# Antibody Fv design against ferrous iron transport protein A

The target is ferrous iron transport protein A from the Terrabacteria group, possibly a single domain of the full protein. The binding site spans an alanine-rich helix, neighbouring loops with exposed leucines and prolines, and strands bearing arginines and glutamates.

Target sequence: MTPGAEGASCVPPRPLSGLPAGRRGVIARIPLEDPAMAAELAALRLLPGEPVEVIEVMPLGGPVLVQTAGGVYALGRRLAGRIEVRGDP

Starting Fv: VH: EVQLVQSGAEVKKPGESLKISCQAFGYTFTEFVIEWIRQMPGQGLEWIGLILPGVSFINYNENFKGQATLSADKSSSTAYLQWSSLKASDTAMYFCARASDDIEEMNALLYWGQGTMVTVSS VL: DVVMTQTPLSLPVTPGEPASISCTSGQSVLFSGGDNLLHWYLQKPGQSPKLLIYKASNRASGVPDRFSGSGSGTDFTLKISRVEAEDVGVYFCSQTRRRPYTFGQGTKLEIK

Here is the predicted structure of the unmutated complex.
Amino acid sequence: MTPGAEGASCVPPRPLSGLPAGRRGVIARIPLEDPAMAAELAALRLLPGEPVEVIEVMPLGGPVLVQTAGGVYALGRRLAGRIEVRGDP
Amino acid sequence: EVQLVQSGAEVKKPGESLKISCQAFGYTFTEFVIEWIRQMPGQGLEWIGLILPGVSFINYNENFKGQATLSADKSSSTAYLQWSSLKASDTAMYFCARASDDIEEMNALLYWGQGTMVTVSS
Amino acid sequence: DVVMTQTPLSLPVTPGEPASISCTSGQSVLFSGGDNLLHWYLQKPGQSPKLLIYKASNRASGVPDRFSGSGSGTDFTLKISRVEAEDVGVYFCSQTRRRPYTFGQGTKLEIK
């Protein structure tokens, strides 16, 4: 949601696992119900407000390869599906 | 509209403690990182650290570890900065800030509190 | 820590003339996709810092087009094509590529 004269289009966050390769966004939410998991994600710079890019989506249910400001990481599809990303459609 | 409202100015003596507040309005408090920055008189800005209130994840600038304590109260949508054993050199304007939620702006700090002036003098 | 160095620290300008501020980072602030995580803020007298330029070259909403940013990697420039009285204040560059986040020392722009 963007303040200002340009009235914001509030695009709902989408699962990181649902973004195609090459798509960039900003982390909107991480699993708040699991503090230990949240801390691990935060260490990878997977925190609300941080940039992220999907580099590759591995075939056959393989991991999602993501670029963060902290480096490049492979995330399982289940974990990536619990991370929400904000961006334009 | 997103707004961060800080507690008022404080005058302290060396050795006293500080607790300043930053109340958030206009967004879901638990879902965004709050960042704390200070500005010493006639000097630039120093990043103190950040907190994600939803899970109480905290990351401190190593220079302030052991001095600064960040916390949040979800029920009042308020973040706090505490400082133990103040020194005269801790005299500064203290700000809370939040990043934009616009994908193009990424971590840029769009929303700033009005600042809390803290003066430490004997 | 990524050291951010601004020059000049004091910048007196005659209204209507251009101004230029340099910011150099001790390490690259480049992120994926060509995005430099380098931002500029203006702090007007008595106010909080206000976002002016994000990702080196993009104007924040409501910022006049006389402001422009450029640079990549470690060397960045903020330019004001024609300085106006309302531009008085302290300009800071900031990097969010690496923790701790760091700021330049500030450049105080004043009207001569």

All structures and binding outcomes described here come from computation, not measurement. Antibody residues are marked VH or VL and numbered sequentially along each chain, and residues without a chain label belong to the target. Each variant is built on, and compared with, the best design so far, called the incumbent.

1. VL Phe31 to Gln is paired with VL Arg97 to Glu. The CDR-L1 phenylalanine rests on Pro51, Thr68 and Ala69, while the CDR-L3 arginine hydrogen-bonds to Arg45 and Ala69. The variant is predicted to bind worse, and the starting design remains the incumbent. No reliable pose emerges, but lost ring packing or the charge reversal could be responsible.

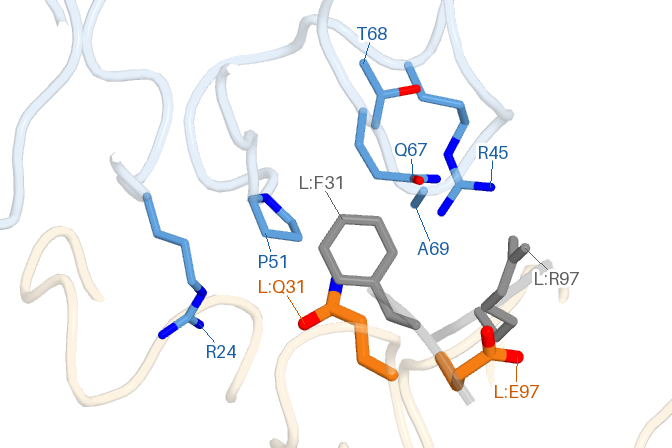
VL Phe31 to Gln and VL Arg97 to Glu, with old side chains gray, new ones orange, and target residues including Arg45, Pro51 and Ala69 blue. Each close-up shows one of several predicted models, with close polar atoms joined by dashes; the text counts only contacts that most of the models share.

2. The mutations are VH Leu50 to Tyr, at a CDR-H2 position that grazes Leu47, and VL Ser32 to Tyr, at a CDR-L1 position that hydrogen-bonds to Glu53. Predicted binding is reduced. The placement of the Fv is uncertain, and either site may lack room for a ring.

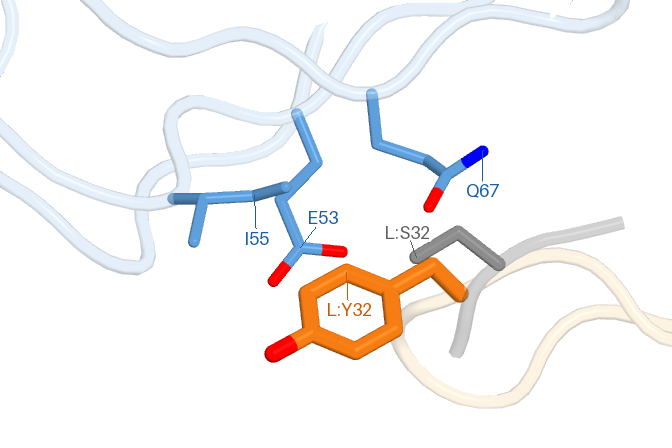
VL Ser32 to Tyr beside target Glu53, Ile55 and Gln67.

3. VH Val55 to Tyr accompanies VL Tyr101 to Phe. The CDR-H2 valine lies against Leu32 and Ala38, and the CDR-L3 tyrosine hydrogen-bonds to Arg45 and Glu50. The calculation disfavors the pair and yields no dependable contacts. Crowding near Leu32 is plausible, but cannot be separated from the loss of the VL hydroxyl.

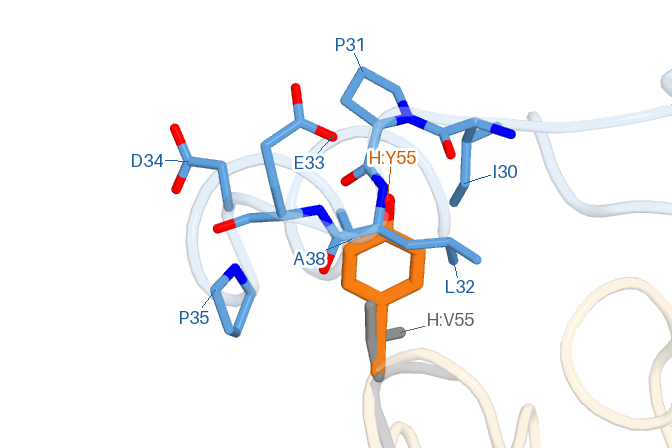
VH Val55 to Tyr, overlaid on the incumbent's pose, with target Leu32, Pro35 and Ala38.

4. VH Met106 to Phe changes a CDR-H3 residue that leans on Pro51. Predicted binding is essentially unchanged, and the incumbent keeps methionine. The ring reaches Val26 as well as Pro51, so this patch seems to accept either hydrophobic side chain without rewarding the extra contact.

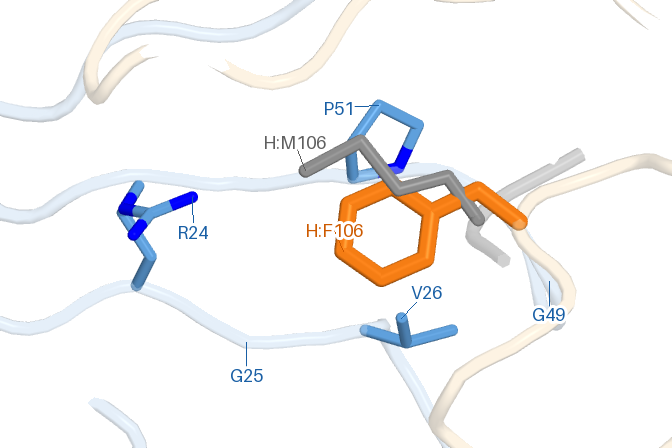
VH Met106 to Phe near target Val26 and Pro51.

5. VH Phe57 to Arg replaces the CDR-H2 ring that covers Ala39 and Ala42 on the helix, along with Leu47. This is predicted to diminish binding. The complex is poorly defined, but the likely problem is that a flexible, charged side chain suits this nonpolar surface badly.

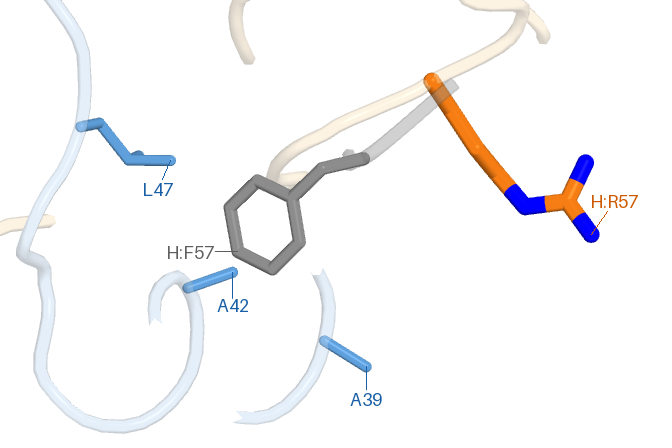
VH Phe57 to Arg with target Ala39, Ala42 and Leu47.

6. This variant combines VH Phe57 to Trp, VH Asn107 to Ala and VL Phe31 to Leu. The two rings cover the helix and the Pro51 patch respectively, and the CDR-H3 asparagine hydrogen-bonds to Glu50. The combination is predicted to be damaging, and its pose is unsettled. Both packing positions stay hydrophobic, which points to altered shape or the missing hydrogen bond.

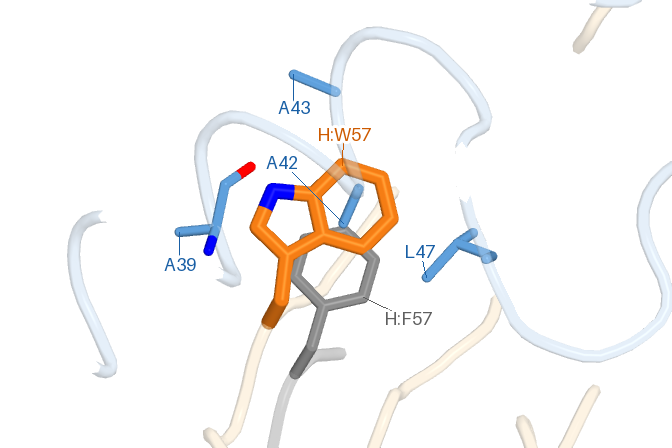
VH Phe57 to Trp with target Ala39, Ala42, Ala43 and Leu47.

7. VH Leu52 to Gly removes a CDR-H2 side chain that sits against Ile30 and Pro48. The variant is predicted to bind far worse, with no trustworthy placement on the target. Glycine probably leaves a gap in the hydrophobic contact and may also loosen the antibody loop.

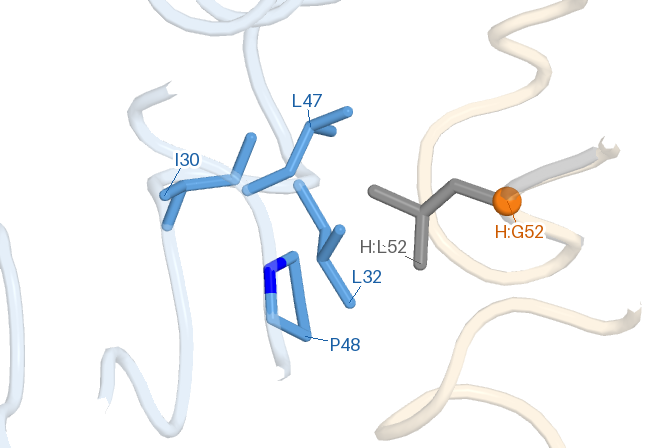
VH Leu52 to Gly, overlaid on the incumbent's pose, with target Ile30, Leu47 and Pro48.

8. VH Ala99 to Thr comes with VL Tyr101 to Leu. The CDR-H3 alanine has no consistent target contact, whereas the tyrosine hydrogen-bonds to Arg45 and Glu50. Predicted binding is improved, and this variant becomes the incumbent. VH Thr99 just brushes Gly49, VL Leu101 makes no lasting contact, and VH Asn107 now packs against Pro51. The tyrosine's hydrogen bonds appear dispensable in this setting. The contacts do not clearly explain the gain, though the loops may settle differently.

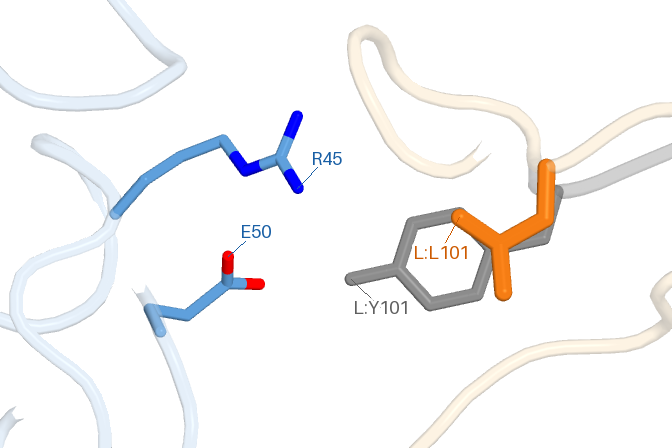
VL Tyr101 to Leu near target Arg45 and Glu50.

9. The mutations are VH Phe32 to Arg, VH Phe57 to Tyr and VL Arg99 to Leu. VH Phe32 in CDR-H1 skims Pro48, and VH Phe57 covers Ala39, Ala42 and Leu47. VL Arg99 in CDR-L3 forms a salt bridge with Glu50 but also presses against the like-charged Arg45. Together they are predicted to boost binding, and all three enter the incumbent. VL Leu99 still packs against Arg45, VH Tyr57 keeps the two alanines, and VH Arg32 lies near another positive charge, Arg86. Elsewhere, VH Ile103 trades Gly25 for Arg86, and VH Met106 loses a contact with Val26. Relief of repulsion at Arg45 may outweigh the lost salt bridge, but no single mutation can be credited.

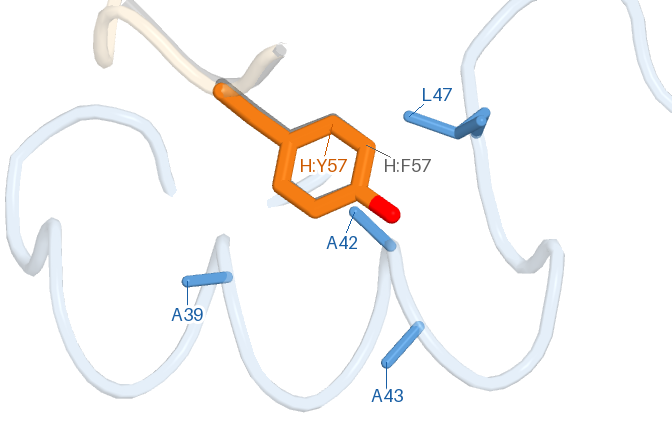
VH Phe57 to Tyr with target Ala39, Ala42 and Leu47.

10. VH Thr30 to Val is combined with VL Phe31 to Asn. The CDR-H1 threonine only grazes Leu32, while the ring spreads over Pro51, Val52, Gln67 and Thr68. The calculation strongly disfavors this variant and leaves its pose unresolved. Losing the ring's broad contact is the likelier cause, although the mutations are not tested separately.

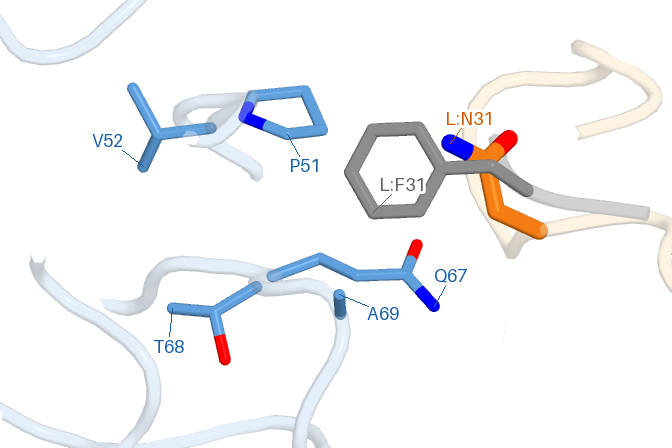
VL Phe31 to Asn, overlaid on the incumbent's pose, with target Pro51, Val52, Gln67 and Thr68.

11. VH Val33 to Asp, VH Val55 to Tyr and VL Arg98 to Trp are made together. The first valine, in CDR-H1, contacts Leu47, and the second contacts Leu32, Pro35 and Ala38. The CDR-L3 arginine scarcely reaches Arg45. Predicted binding is greatly reduced, and the new contacts cannot be assigned. A carboxylate against Leu47 could be costly, as could the bulk of VH Tyr55, which also appears in variant 3.

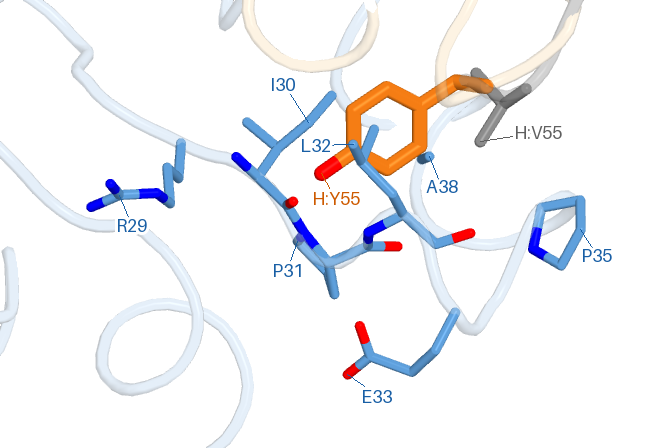
VH Val55 to Tyr, overlaid on the incumbent's pose, among target Ile30, Leu32, Pro35 and Ala38.

12. VH Leu52 to Arg is paired with VL Leu99 to Met. The VH leucine nestles among Ile30, Leu47 and Pro48, and the VL leucine lies along Arg45. The pair is predicted to be severely damaging, with no clear bound arrangement. Methionine is a conservative replacement, so suspicion falls on the charge introduced into a hydrophobic patch that variant 7 also suggests needs filling.

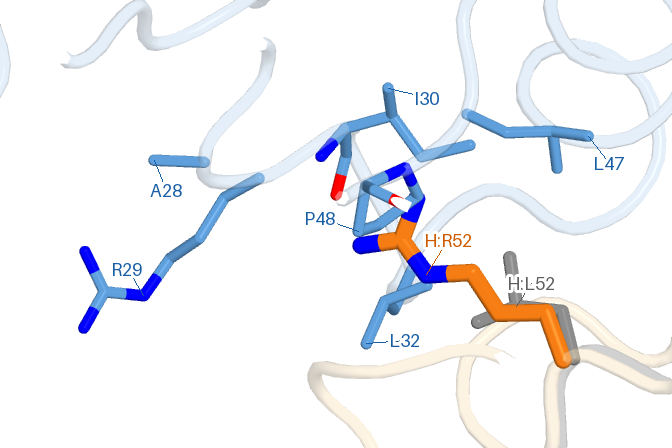
VH Leu52 to Arg, overlaid on the incumbent's pose, with target Ile30, Leu47 and Pro48.

13. VH Arg32 to Lys alters the residue near Arg86, and VL Asp35 to Ser alters the CDR-L1 salt-bridge partner of Arg24. The variant is predicted to bind worse. The lysine lightly touches Ala28 and Pro48, the serine has no steady partner, and VH Ile103 shifts from Arg86 back to Gly25. Since the VH mutation preserves charge, the missing salt bridge is the more probable explanation.

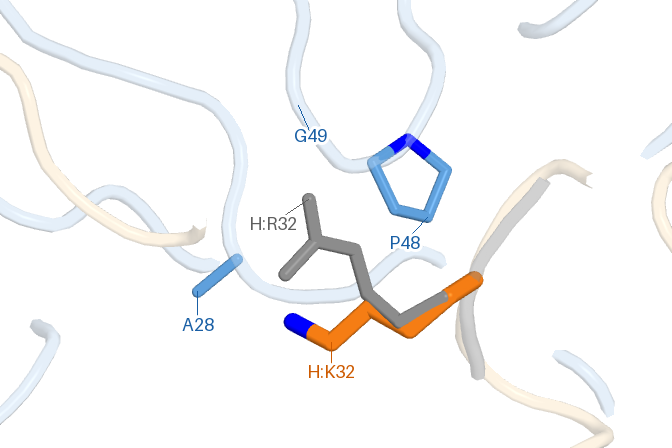
VH Arg32 to Lys near target Ala28, Pro48 and Gly49.

14. VL Gly34 to Asp adds a side chain at a CDR-L1 position with no regular target contact. The mutation is predicted to be advantageous and joins the incumbent. The aspartate only just reaches Arg24, while VL Phe31 gains packing with Glu53 and a backbone hydrogen bond to Gln67. Attraction to the arginine, or a small reseating of the loop, may account for the improvement.

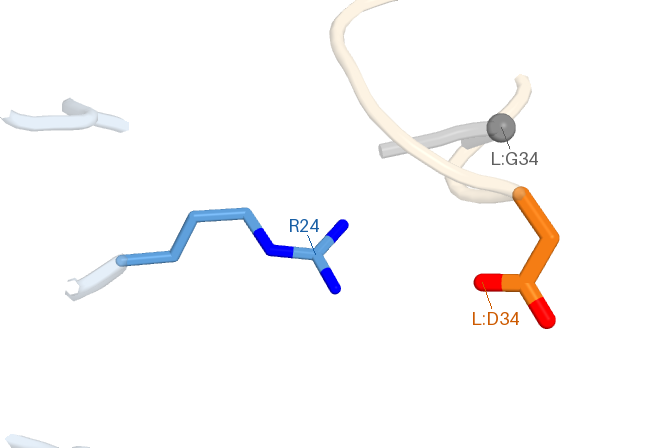
VL Gly34 to Asp beside target Arg24.

15. VH Ile103 to Asp accompanies VL Phe31 to Thr. The CDR-H3 isoleucine contacts Val26, Arg86 and Gly87, and the ring spans Pro51 to Glu53 and Gln67 to Ala69. These mutations are predicted to diminish binding sharply. No convincing pose is found, but each swaps a hydrophobic side chain for a polar one and probably sacrifices packing.

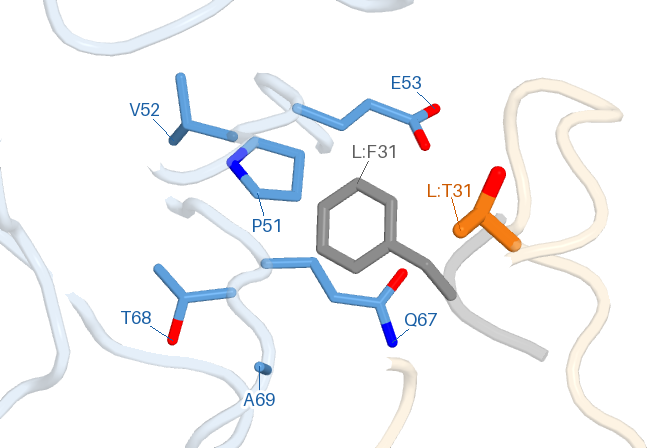
VL Phe31 to Thr with target Pro51, Glu53, Gln67 and Ala69.

16. The variant carries VH Tyr57 to Val, VH Ile103 to Ala and VL Ser32 to Asp. The tyrosine covers Ala39 and Ala42, the isoleucine meets Val26, Arg86 and Gly87, and the serine hydrogen-bonds to Glu53 and, through a backbone bond, to Arg24. Predicted binding is much reduced and the geometry is uncertain. The shortened VH side chains may lose packing, and the aspartate may repel Glu53.

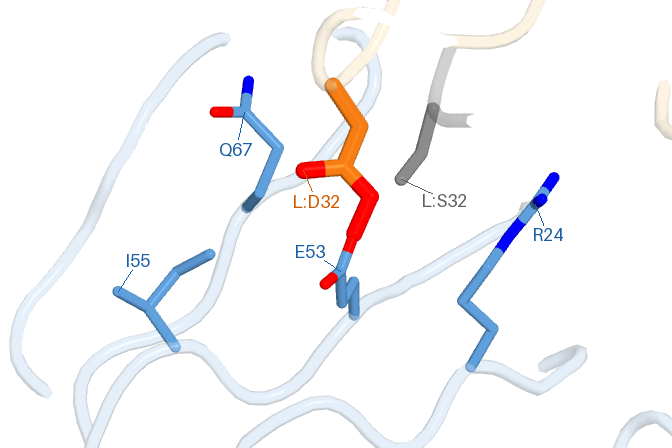
VL Ser32 to Asp near target Arg24, Glu53 and Gln67.

17. VH Tyr57 to Leu changes only the ring over Ala39 and Ala42. The calculation disfavors it. Leucine touches both alanines and also Ala38, but VH Val33 and VH Leu52 lose Leu47, and VL Phe31 loses its backbone bond to Gln67. A flat ring here may help seat the rest of the interface in a way that a branched side chain does not.

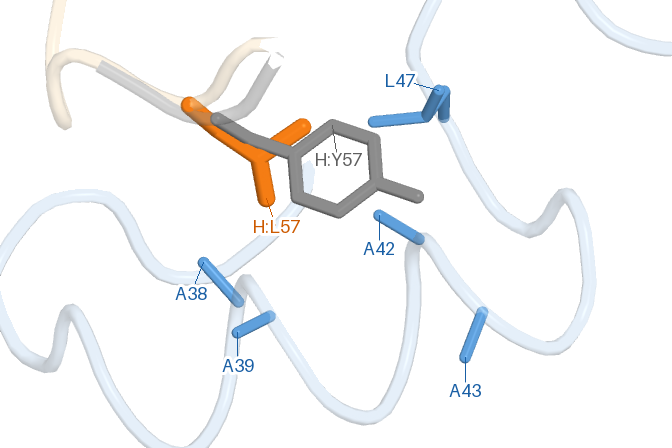
VH Tyr57 to Leu with target Ala38, Ala39, Ala42 and Leu47.

18. VH Val55 to Arg, VH Tyr57 to Glu and VL Phe31 to Gln are combined. The VH residues cover Leu32 and the helix face from Pro35 to Ala42, and the VL ring covers the patch around Pro51 and Gln67. The variant is predicted to bind far worse and cannot be reliably positioned. Charged and polar groups are probably poor substitutes for these packing contacts.

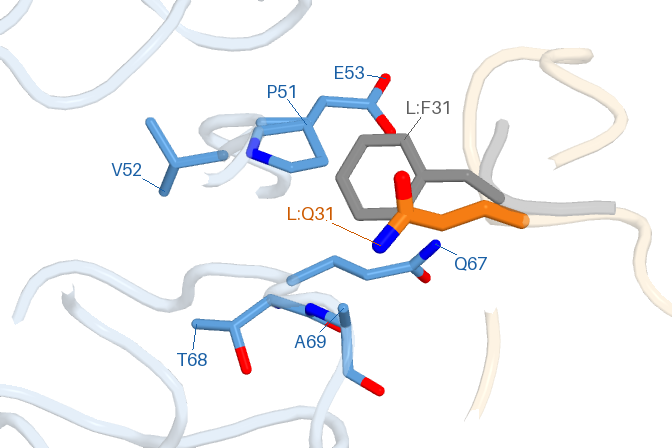
VL Phe31 to Gln, overlaid on the incumbent's pose, with target Pro51, Val52, Gln67 and Thr68.

The best design overall is variant 14, which is predicted to bind far better than the start and has a confidently modelled interface. It carries VH Phe32 to Arg, VH Phe57 to Tyr, VH Ala99 to Thr, VL Gly34 to Asp, VL Arg99 to Leu and VL Tyr101 to Leu.

Final Fv: VH: EVQLVQSGAEVKKPGESLKISCQAFGYTFTERVIEWIRQMPGQGLEWIGLILPGVSYINYNENFKGQATLSADKSSSTAYLQWSSLKASDTAMYFCARTSDDIEEMNALLYWGQGTMVTVSS VL: DVVMTQTPLSLPVTPGEPASISCTSGQSVLFSGDDNLLHWYLQKPGQSPKLLIYKASNRASGVPDRFSGSGSGTDFTLKISRVEAEDVGVYFCSQTRRLPLTFGQGTKLEIK

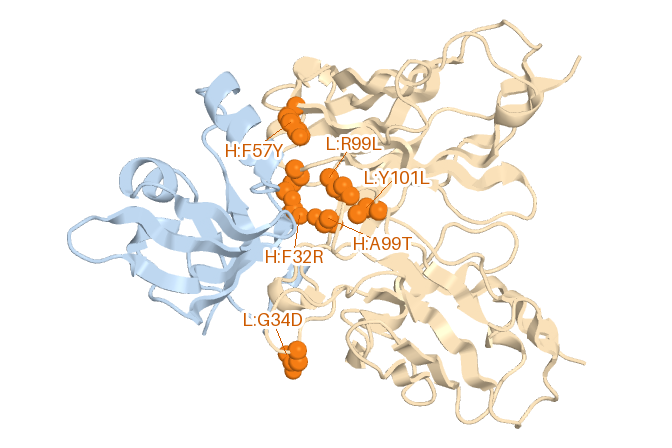
The final complex, with the target pale blue, the Fv pale orange, and side chains that differ from the start shown as orange spheres.

Against this target, the predictions favor closely fitted hydrophobic packing from CDR-H2. Single mutations support leucine at VH 52, against Ile30, Leu47 and Pro48, and tyrosine or phenylalanine at VH 57, over the helix alanines. Evidence from combined mutations also supports phenylalanine at VL 31, valine at VH 55 and isoleucine at VH 103. At VH 106, methionine and phenylalanine are both tolerated.

Around that packing, the predictions favor aspartates at VL 34 and VL 35 near Arg24. The best design also keeps small hydrogen-bonding residues, VL Ser32 for Glu53 and VH Asn107 for Glu50, and places neutral VL Leu99 against Arg45, though none of these is tested alone. The calculations argue against glycine at VH 52 and arginine or leucine at VH 57. Less directly, they argue against enlarging VH Val55, replacing the ring of VL Phe31, or putting charges onto the target's nonpolar patches.